# Editing a nanobody at its interface with a bacterial GDSL family lipase

The starting design is a nanobody that lays its CDR3 loop along a strand of the target, a bacterial GDSL family lipase. All structures and binding effects described here are computed, and none has been measured.

Target sequence: MVLKIKDGQTILFIGDSITDCGRRDAACPLGNGYVKFFADFVTLREPEKKISIINKGIGGNKITDLQCRWSDDVFPHKIDWLSIKIGINDLHATLNQAPDAVPPNIFKSVYNDILVRTKKKFPKCGILLIDPFYISTEKSDDSFRKQVLELLPTVLNRYIRISQVI

Starting nanobody: QVQLVESGGGLVQAGASLRLSCAASGSLEGFRTDSMGWYRQAPGKQRELVAAIYVTKGKINYADSVKGRFTISRDRAKNMVYLQMNSLKPEDTAVYYCNFIFIYGETLIISWGQGTQVTVSS

The two are predicted to dock like this:
Amino acid sequence: MVLKIKDGQTILFIGDSITDCGRRDAACPLGNGYVKFFADFVTLREPEKKISIINKGIGGNKITDLQCRWSDDVFPHKIDWLSIKIGINDLHATLNQAPDAVPPNIFKSVYNDILVRTKKKFPKCGILLIDPFYISTEKSDDSFRKQVLELLPTVLNRYIRISQVI
Amino acid sequence: QVQLVESGGGLVQAGASLRLSCAASGSLEGFRTDSMGWYRQAPGKQRELVAAIYVTKGKINYADSVKGRFTISRDRAKNMVYLQMNSLKPEDTAVYYCNFIFIYGETLIISWGQGTQVTVSS
């Protein structure tokens, strides 16, 4: 696999608890999850490249939380690549009938707003959209887990895909 | 901008010693060192870790193949990392690369030196 990240470039990861993964605490600044694995991979596989990596994941975040903090957490950085992994908390809120749940059409609209604003600010930024991931540790027939798995394709089909190759 | 410069490589006979040095210089204001170390790459092989100081964890690791023969150390004040290589073997022949991982604010920055050749003849 050949990474398109060039020498001197910056990649920013943003999302929820899966992205946060301790980045604000003992595992500062990248956490001890997949962002850290990416850094280790780049160190071993792309050794001549100076790569800057930023993790802005926040546990519990939904799409509207990303929208709210976008100007504070994304726009101040000069980024070449952006990786977004979000949506599972929106699914959980919908299934639990939470008062702040975001319907799928609004989720899509908010996600699109974020992407449009990002491309306006960083026209050459490569954007990676990572689908929500769900793992249940429940061993019984969990109707909540089944409902999440049934809704997941609907939420994913509502995404607006924007990708550019630099 | 941070620059890493290695020195101390060369051609030596088996059993000899060499000391590699790497200086981190340039605009280091606001930078914190997360780790520093040495990797090596022999022709046709993948780059491998030789030794590292993980400053944040307070830990030093060595590759099994160099334990007891190589010693990594640092000079915090000068932003330098050293590799003392004793009892050199032909298998130690490689380009040796300095690696620093810095933290600046919330950004992790992976930096590399240009490499220094070490050749051990039998």
């Amino acid at each position: 696999m050949v990474l398109k990240i060039k020498d001197g470039q910056t990649i920013l990861f943003i999302g929820d608890s899966i992205t946060d993964c301790g980045r604000r605490d003992a595992a500062c600044p990248l956490g001890n999850g997949y962002v850290k694995f990416f850094a280790d991979f780049v160190t071993l596989r792309e050794p001549e490249k100076k790569i800057s990596i930023i993790n802005k994941g926040i546990g519990g975040n939904k799409i509207t939380d990303l929208q709210c903090r976008w100007s504070d957490d994304v726009f101040p950085h000069k980024i070449d690549w952006l990786s977004i992994k979000i949506g599972i908390n929106d699914l959980h809120a919908t299934l639990n009938q939470a008062p702040d749940a975001v319907p799928p059409n609004i989720f899509k609209s908010v996600y699109n707003d974020i992407l449009v604003r990002t491309k306006k600010k960083f026209p050459k930024c490569g954007i990676l959209l990572i689908d929500p991931f769900y793992i249940s540790t429940e061993k019984s027939d969990d109707s909540f887990r089944k409902q999440v798995l049934e809704l997941l394709p609907t939420v994913l089909n509502r995404y607006i895909r924007i990708s550019q190759v630099i | 901008q941070v620059q890493l410069v290695e020195s101390g490589g060369g051609l030596v006979q088996a059993g000899a010693s060499l000391r590699l040095s790497c200086a981190a210089s340039g605009s280091l204001e606001g930078f914190r060192t997360d780790s520093m170390g040495w990797y090596r790459q022999a022709p046709g092989k993948q780059r491998e870790l030789v030794a590292a100081i993980y400053v944040t964890k307070g830990k030093i690791n060595y590759a099994d193949s160099v334990k007891g023969r190589f010693t990594i150390s640092r000079d915090r004040a000068k932003n330098m990392v050293y590799l003392q290589m004793n009892s050199l073997k032909p298998e130690d022949t490689a380009v040796y690369y300095c690696n620093f991982i810095f933290i600046y604010g919330e950004t992790l920055i992976i930096s590399w030196g240009q490499g220094t050749q070490v050749t051990v003849s039998s």

Residues are numbered sequentially along each chain, not by an antibody scheme. The binder's L108 and I110 form backbone hydrogen bonds with target I53 and I51, respectively. Around this pairing, binder I103 rests on target P29, and binder E106 forms salt bridges with target R23 and K56. From the framework, W112 lies against target T43 and P47, while R47 meets target P47 and E48.

## Design 1: E106D/T107Q/I110L

These edits shorten the salt-bridging E106, replace T107 where it lies on target S52 and I54, and move the side-chain branch of the strand-paired I110. They are predicted to weaken affinity greatly. No reliable pose emerges, so contacts cannot show which edit is responsible.

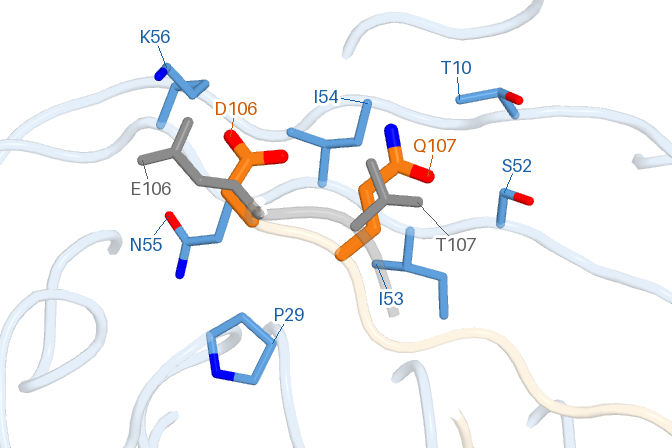
E106D and T107Q overlaid on the parent pose near target S52, I54 and K56, with old side chains gray, new ones orange and target residues blue. Dashes in these pictures mark polar contacts in a single prediction; the text counts only contacts that most of the models share.

## Design 2: I101M/L108F

Binder I101 only grazes target T43, while L108 rests on target P29 and L30. This variant gives a predicted affinity gain and becomes the parent sequence.

M101 now packs against T43, and F108 keeps the leucine's contacts. Binder Y39 gains target T43 and L44, and binder I110 gains target A39, although E106 loses its bridge to target R23. Broader nonpolar contact with the target's helix may explain the gain, but neither edit can be credited alone.

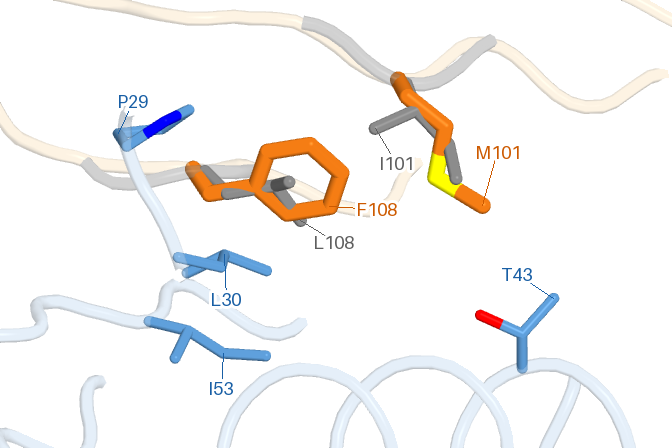
L108F and I101M with target P29, L30, T43 and I53.

## Design 3: E106Q/I109V

E106Q removes the charge paired with target K56, and I109V trims the side chain lying against target K50. In silico, affinity falls far below that of the parent sequence. The binder cannot be placed with confidence, though losing both a salt bridge and some packing is a plausible cause.

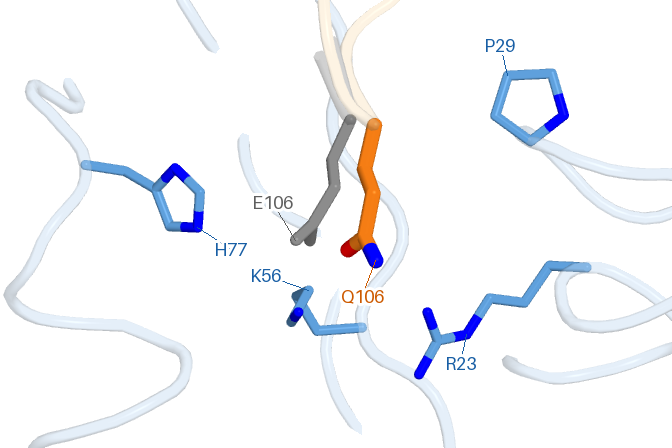
E106Q overlaid on the parent pose near target R23 and K56.

## Design 4: E106Y/F108Y/I109L

Tyrosines replace the glutamate bridging to target K56 and the phenylalanine on target P29 and L30, while leucine replaces the isoleucine on target K50. Together they sharply weaken predicted affinity.

Y106 merely brushes its target neighbours, including R23 and K56. Y108 keeps the earlier contacts and adds target A39, and L109 still meets K50. The missing salt bridge is therefore the likeliest cause, although it is not isolated.

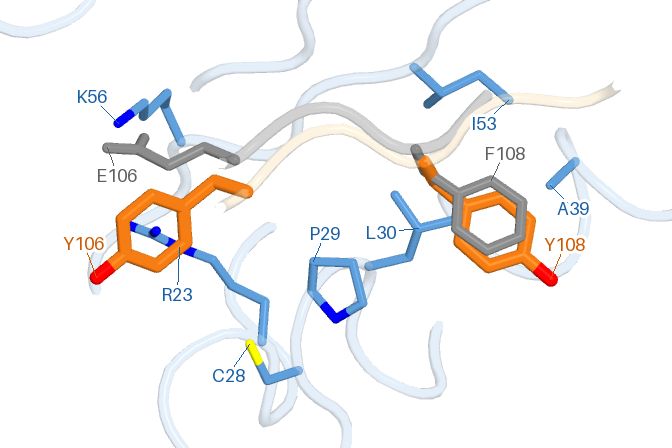
F108Y and E106Y with target R23, P29, L30, A39 and K56.

## Design 5: E106F/I110L

Here an uncharged ring replaces the partner of target K56, and leucine replaces I110, which touches target A39 and pairs with target I51. The result is a large predicted affinity loss, with no dependable pose. Phenylalanine cannot form a salt bridge, but the reshaped residue 110 may matter too.

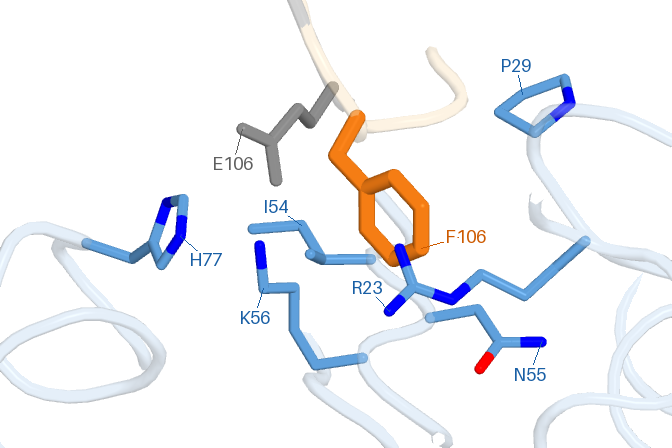
E106F overlaid on the parent pose near target R23, P29 and K56.

## Design 6: E106D/F108E

The acid facing target K56 is shortened, and a second acid replaces the ring on target P29 and L30. Computed affinity declines steeply from the parent sequence, and placement is uncertain. A carboxylate probably suits this nonpolar patch poorly, and aspartate may not reach the lysine.

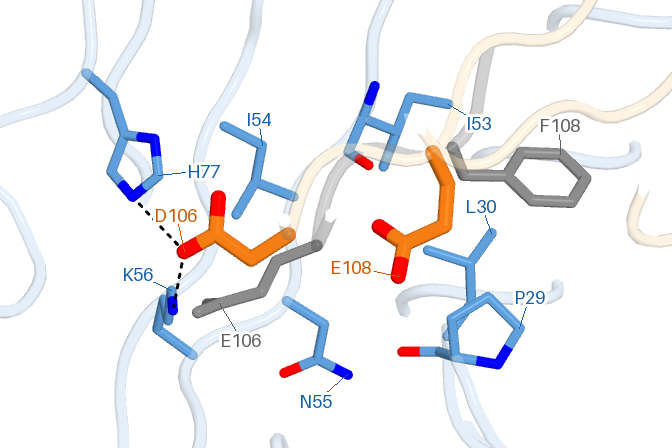
F108E and E106D with target P29, L30, I53 and K56.

## Design 7: E106Y/F108L/I109A

These edits remove the charge opposite target K56 and shrink the side chains on target P29, L30 and K50. They are expected to weaken binding greatly. The model settles on no clear arrangement, so a combined loss of charge pairing and packing is only an inference.

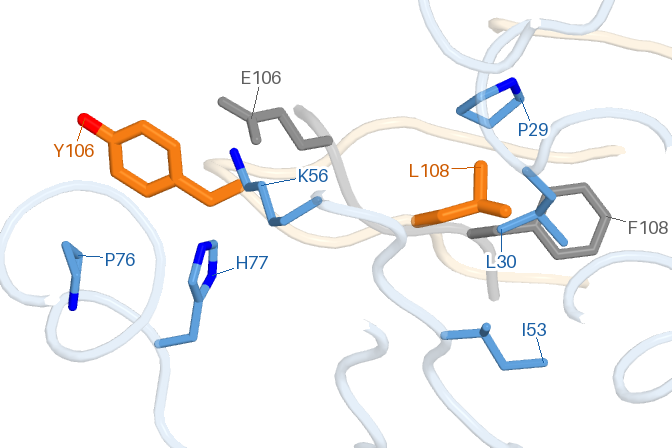
F108L and E106Y with target P29, L30 and K56.

## Design 8: I103A/I109E/I110L

The three isoleucines edited here contact target P29, K50 and A39, respectively. The variant shows a large loss of predicted affinity and has no trustworthy pose. Glutamate could in principle pair with K50, but any such benefit appears outweighed, perhaps by disturbed nonpolar packing.

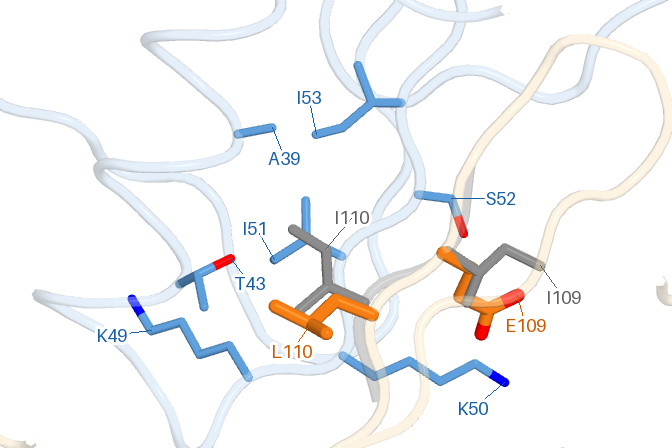
I110L and I109E overlaid on the parent pose near target A39, K50 and I51.

## Design 9: M101I/T107I/F108L

M101, on target T43, and F108, on target P29 and L30, return to their starting identities, while T107, on target S52 and I54, becomes isoleucine. In silico, affinity drops far below that of the parent sequence. The contacts are unresolved, but exchanging threonine's hydroxyl for nonpolar bulk may add to the cost of the reversions.

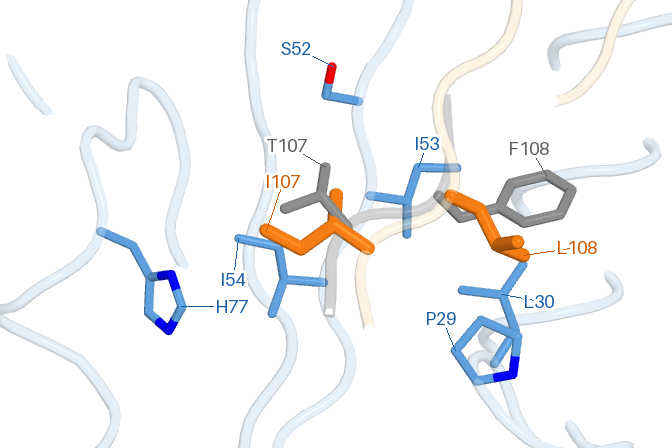
F108L and T107I overlaid on the parent pose near target P29, L30, S52 and I54.

## Design 10: I103F/T107I/I109L

This design enlarges I103 on target P29, makes T107 nonpolar beside target S52 and I54, and reshapes I109 on target K50. The edits severely weaken modelled affinity and leave the pose in doubt. Hydrophobic character alone seems insufficient here, and shape may matter more.

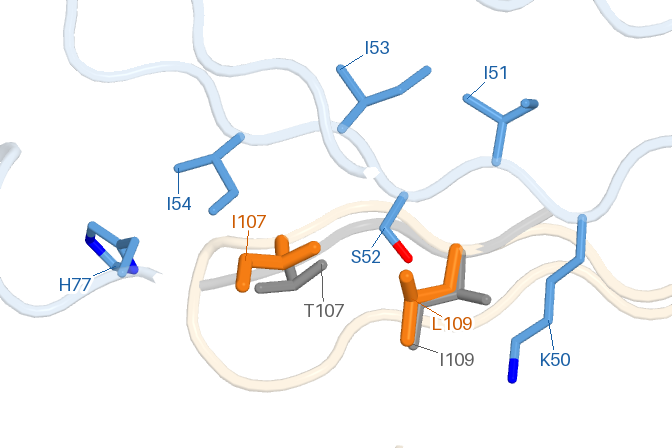
T107I and I109L overlaid on the parent pose near target K50, S52 and I54.

## Design 11: F108L/I109L/I110V

Three consecutive residues change, which between them touch target P29, L30, K50 and A39 and make the backbone hydrogen bonds. A large predicted affinity loss follows, without a convincing pose. Smaller side chains at 108 and 110 may support the strand pairing less well.

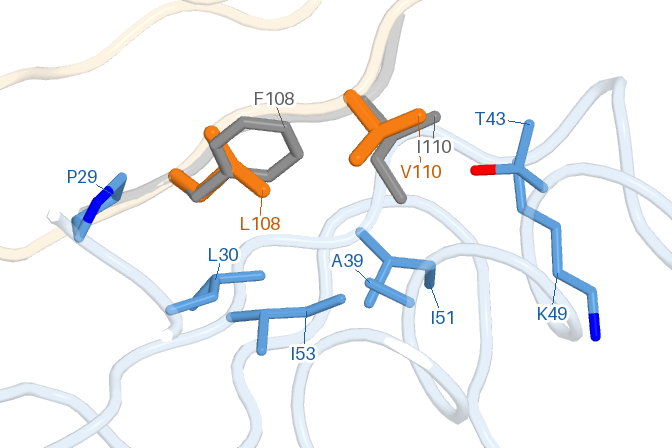
F108L and I110V with target P29, L30, A39, I51 and I53.

## Design 12: I109A/I110V

Both edits remove carbon, from I109 against target K50 and from I110 against target A39. Calculated affinity is far lower than for the parent sequence. No binding geometry is established, but the result suggests that side-chain bulk matters even where the backbone supplies the hydrogen bonds.

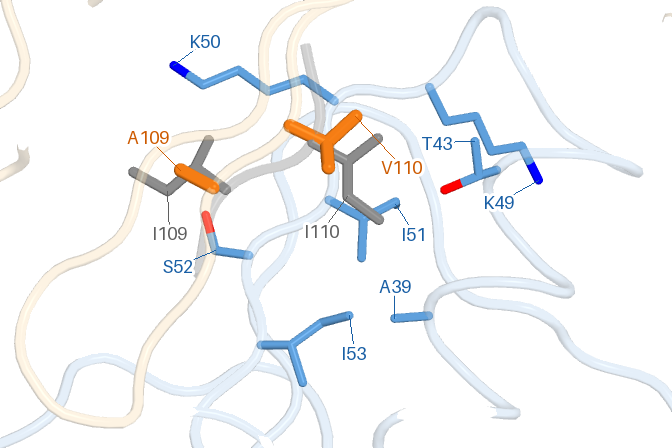
I110V and I109A overlaid on the parent pose near target A39, K50 and I51.

## Design 13: F108V/I110W

The ring on target P29 and L30 gives way to valine, and the isoleucine on target A39 to tryptophan. This exchange is predicted to weaken affinity greatly. Valine may underfill one site while tryptophan crowds the other, though there is no reliable pose to confirm either.

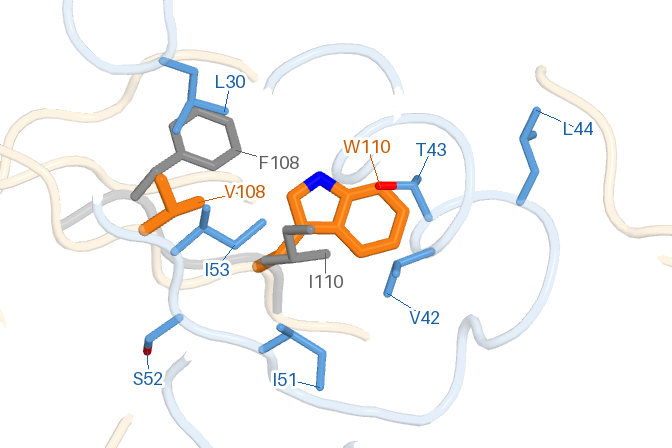
I110W and F108V overlaid on the parent pose near target L30, V42, T43 and I53.

## Design 14: F31M/M101I/F108L

F31, in CDR1, has no persistent target contact, whereas M101 touches target T43 and F108 covers target P29 and L30. The variant shows a predicted affinity loss, so design 2 remains the parent sequence.

M31 makes no lasting contact either, I101 only skims T43, and L108 keeps L30 but not P29. Binder Y39 and I110 lose their packing on the helix, while E106 regains target R23. This largely reverses design 2, suggesting that the packing is worth more than the extra salt bridge.

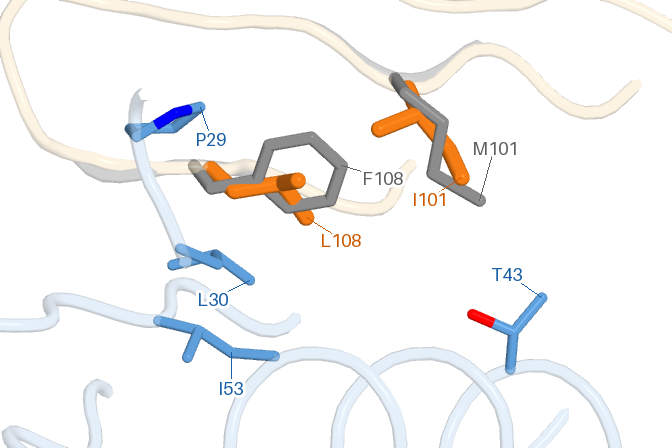
F108L and M101I with target P29, L30, T43 and I53.

## Design 15: M101I/F108Y/S111D

M101, on target T43, reverts to isoleucine, and F108, on target P29 and L30, acquires a hydroxyl. S111, which scarcely reaches target K50, becomes aspartate. In silico, affinity improves over the parent sequence, and the edits are kept.

D111 packs against K50 and forms a salt bridge with it. Y108 adds packing on target A39 and I53, and binder W112 gains target K49, while I101 has no steady contact. The new charge pair and wider ring contact probably outweigh the loss of methionine. Tyrosine also appears in design 4, so it does not ensure a gain.

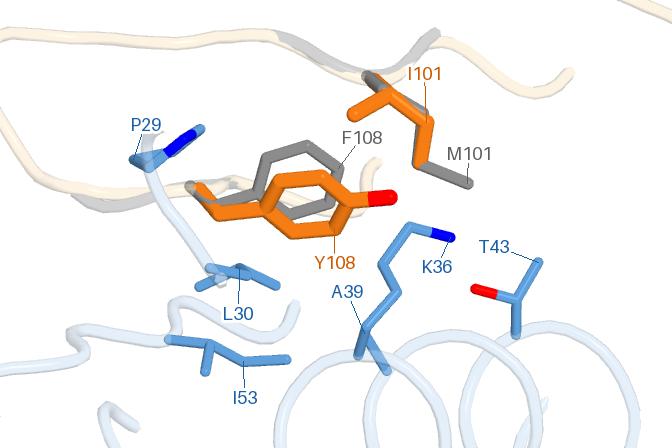
F108Y and M101I with target P29, L30, A39, T43 and I53.

## L108Y/S111D and what the target favors

Design 15 is the best overall. Its net edits are L108Y/S111D, its predicted affinity is far better than that of the starting design, and its interface is modelled with confidence.

Final nanobody: QVQLVESGGGLVQAGASLRLSCAASGSLEGFRTDSMGWYRQAPGKQRELVAAIYVTKGKINYADSVKGRFTISRDRAKNMVYLQMNSLKPEDTAVYYCNFIFIYGETYIIDWGQGTQVTVSS

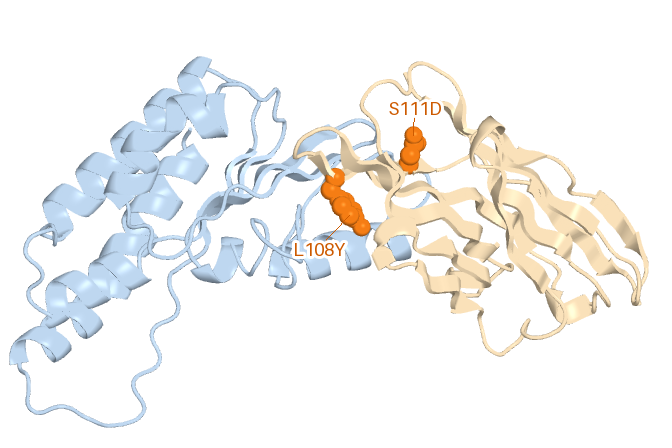
The whole final complex, with the target pale blue, the binder pale orange and the side chains of L108Y and S111D as orange spheres.

The predictions favor a CDR3 that pairs with target I53 and I51 through the backbone at 108 and 110. They prefer an aromatic ring at 108, over target P29 and L30, with isoleucines retained at 109 and 110 against target K50 and A39. Acids flank this segment in the final model: E106 bridges to target R23 and K56, and D111 to target K50. Framework Y39 and W112 cover target T43, and framework Y97 hydrogen-bonds to target E48. Methionine at 101 appears dispensable alongside Y108 and D111.

The predictions disfavor small or acidic residues at 108, and every design that replaces I103, E106, T107, I109 or I110 fares far worse, even with conservative edits. Because those edits always come in combination, their individual costs are unknown, and the safest reading is to keep all five.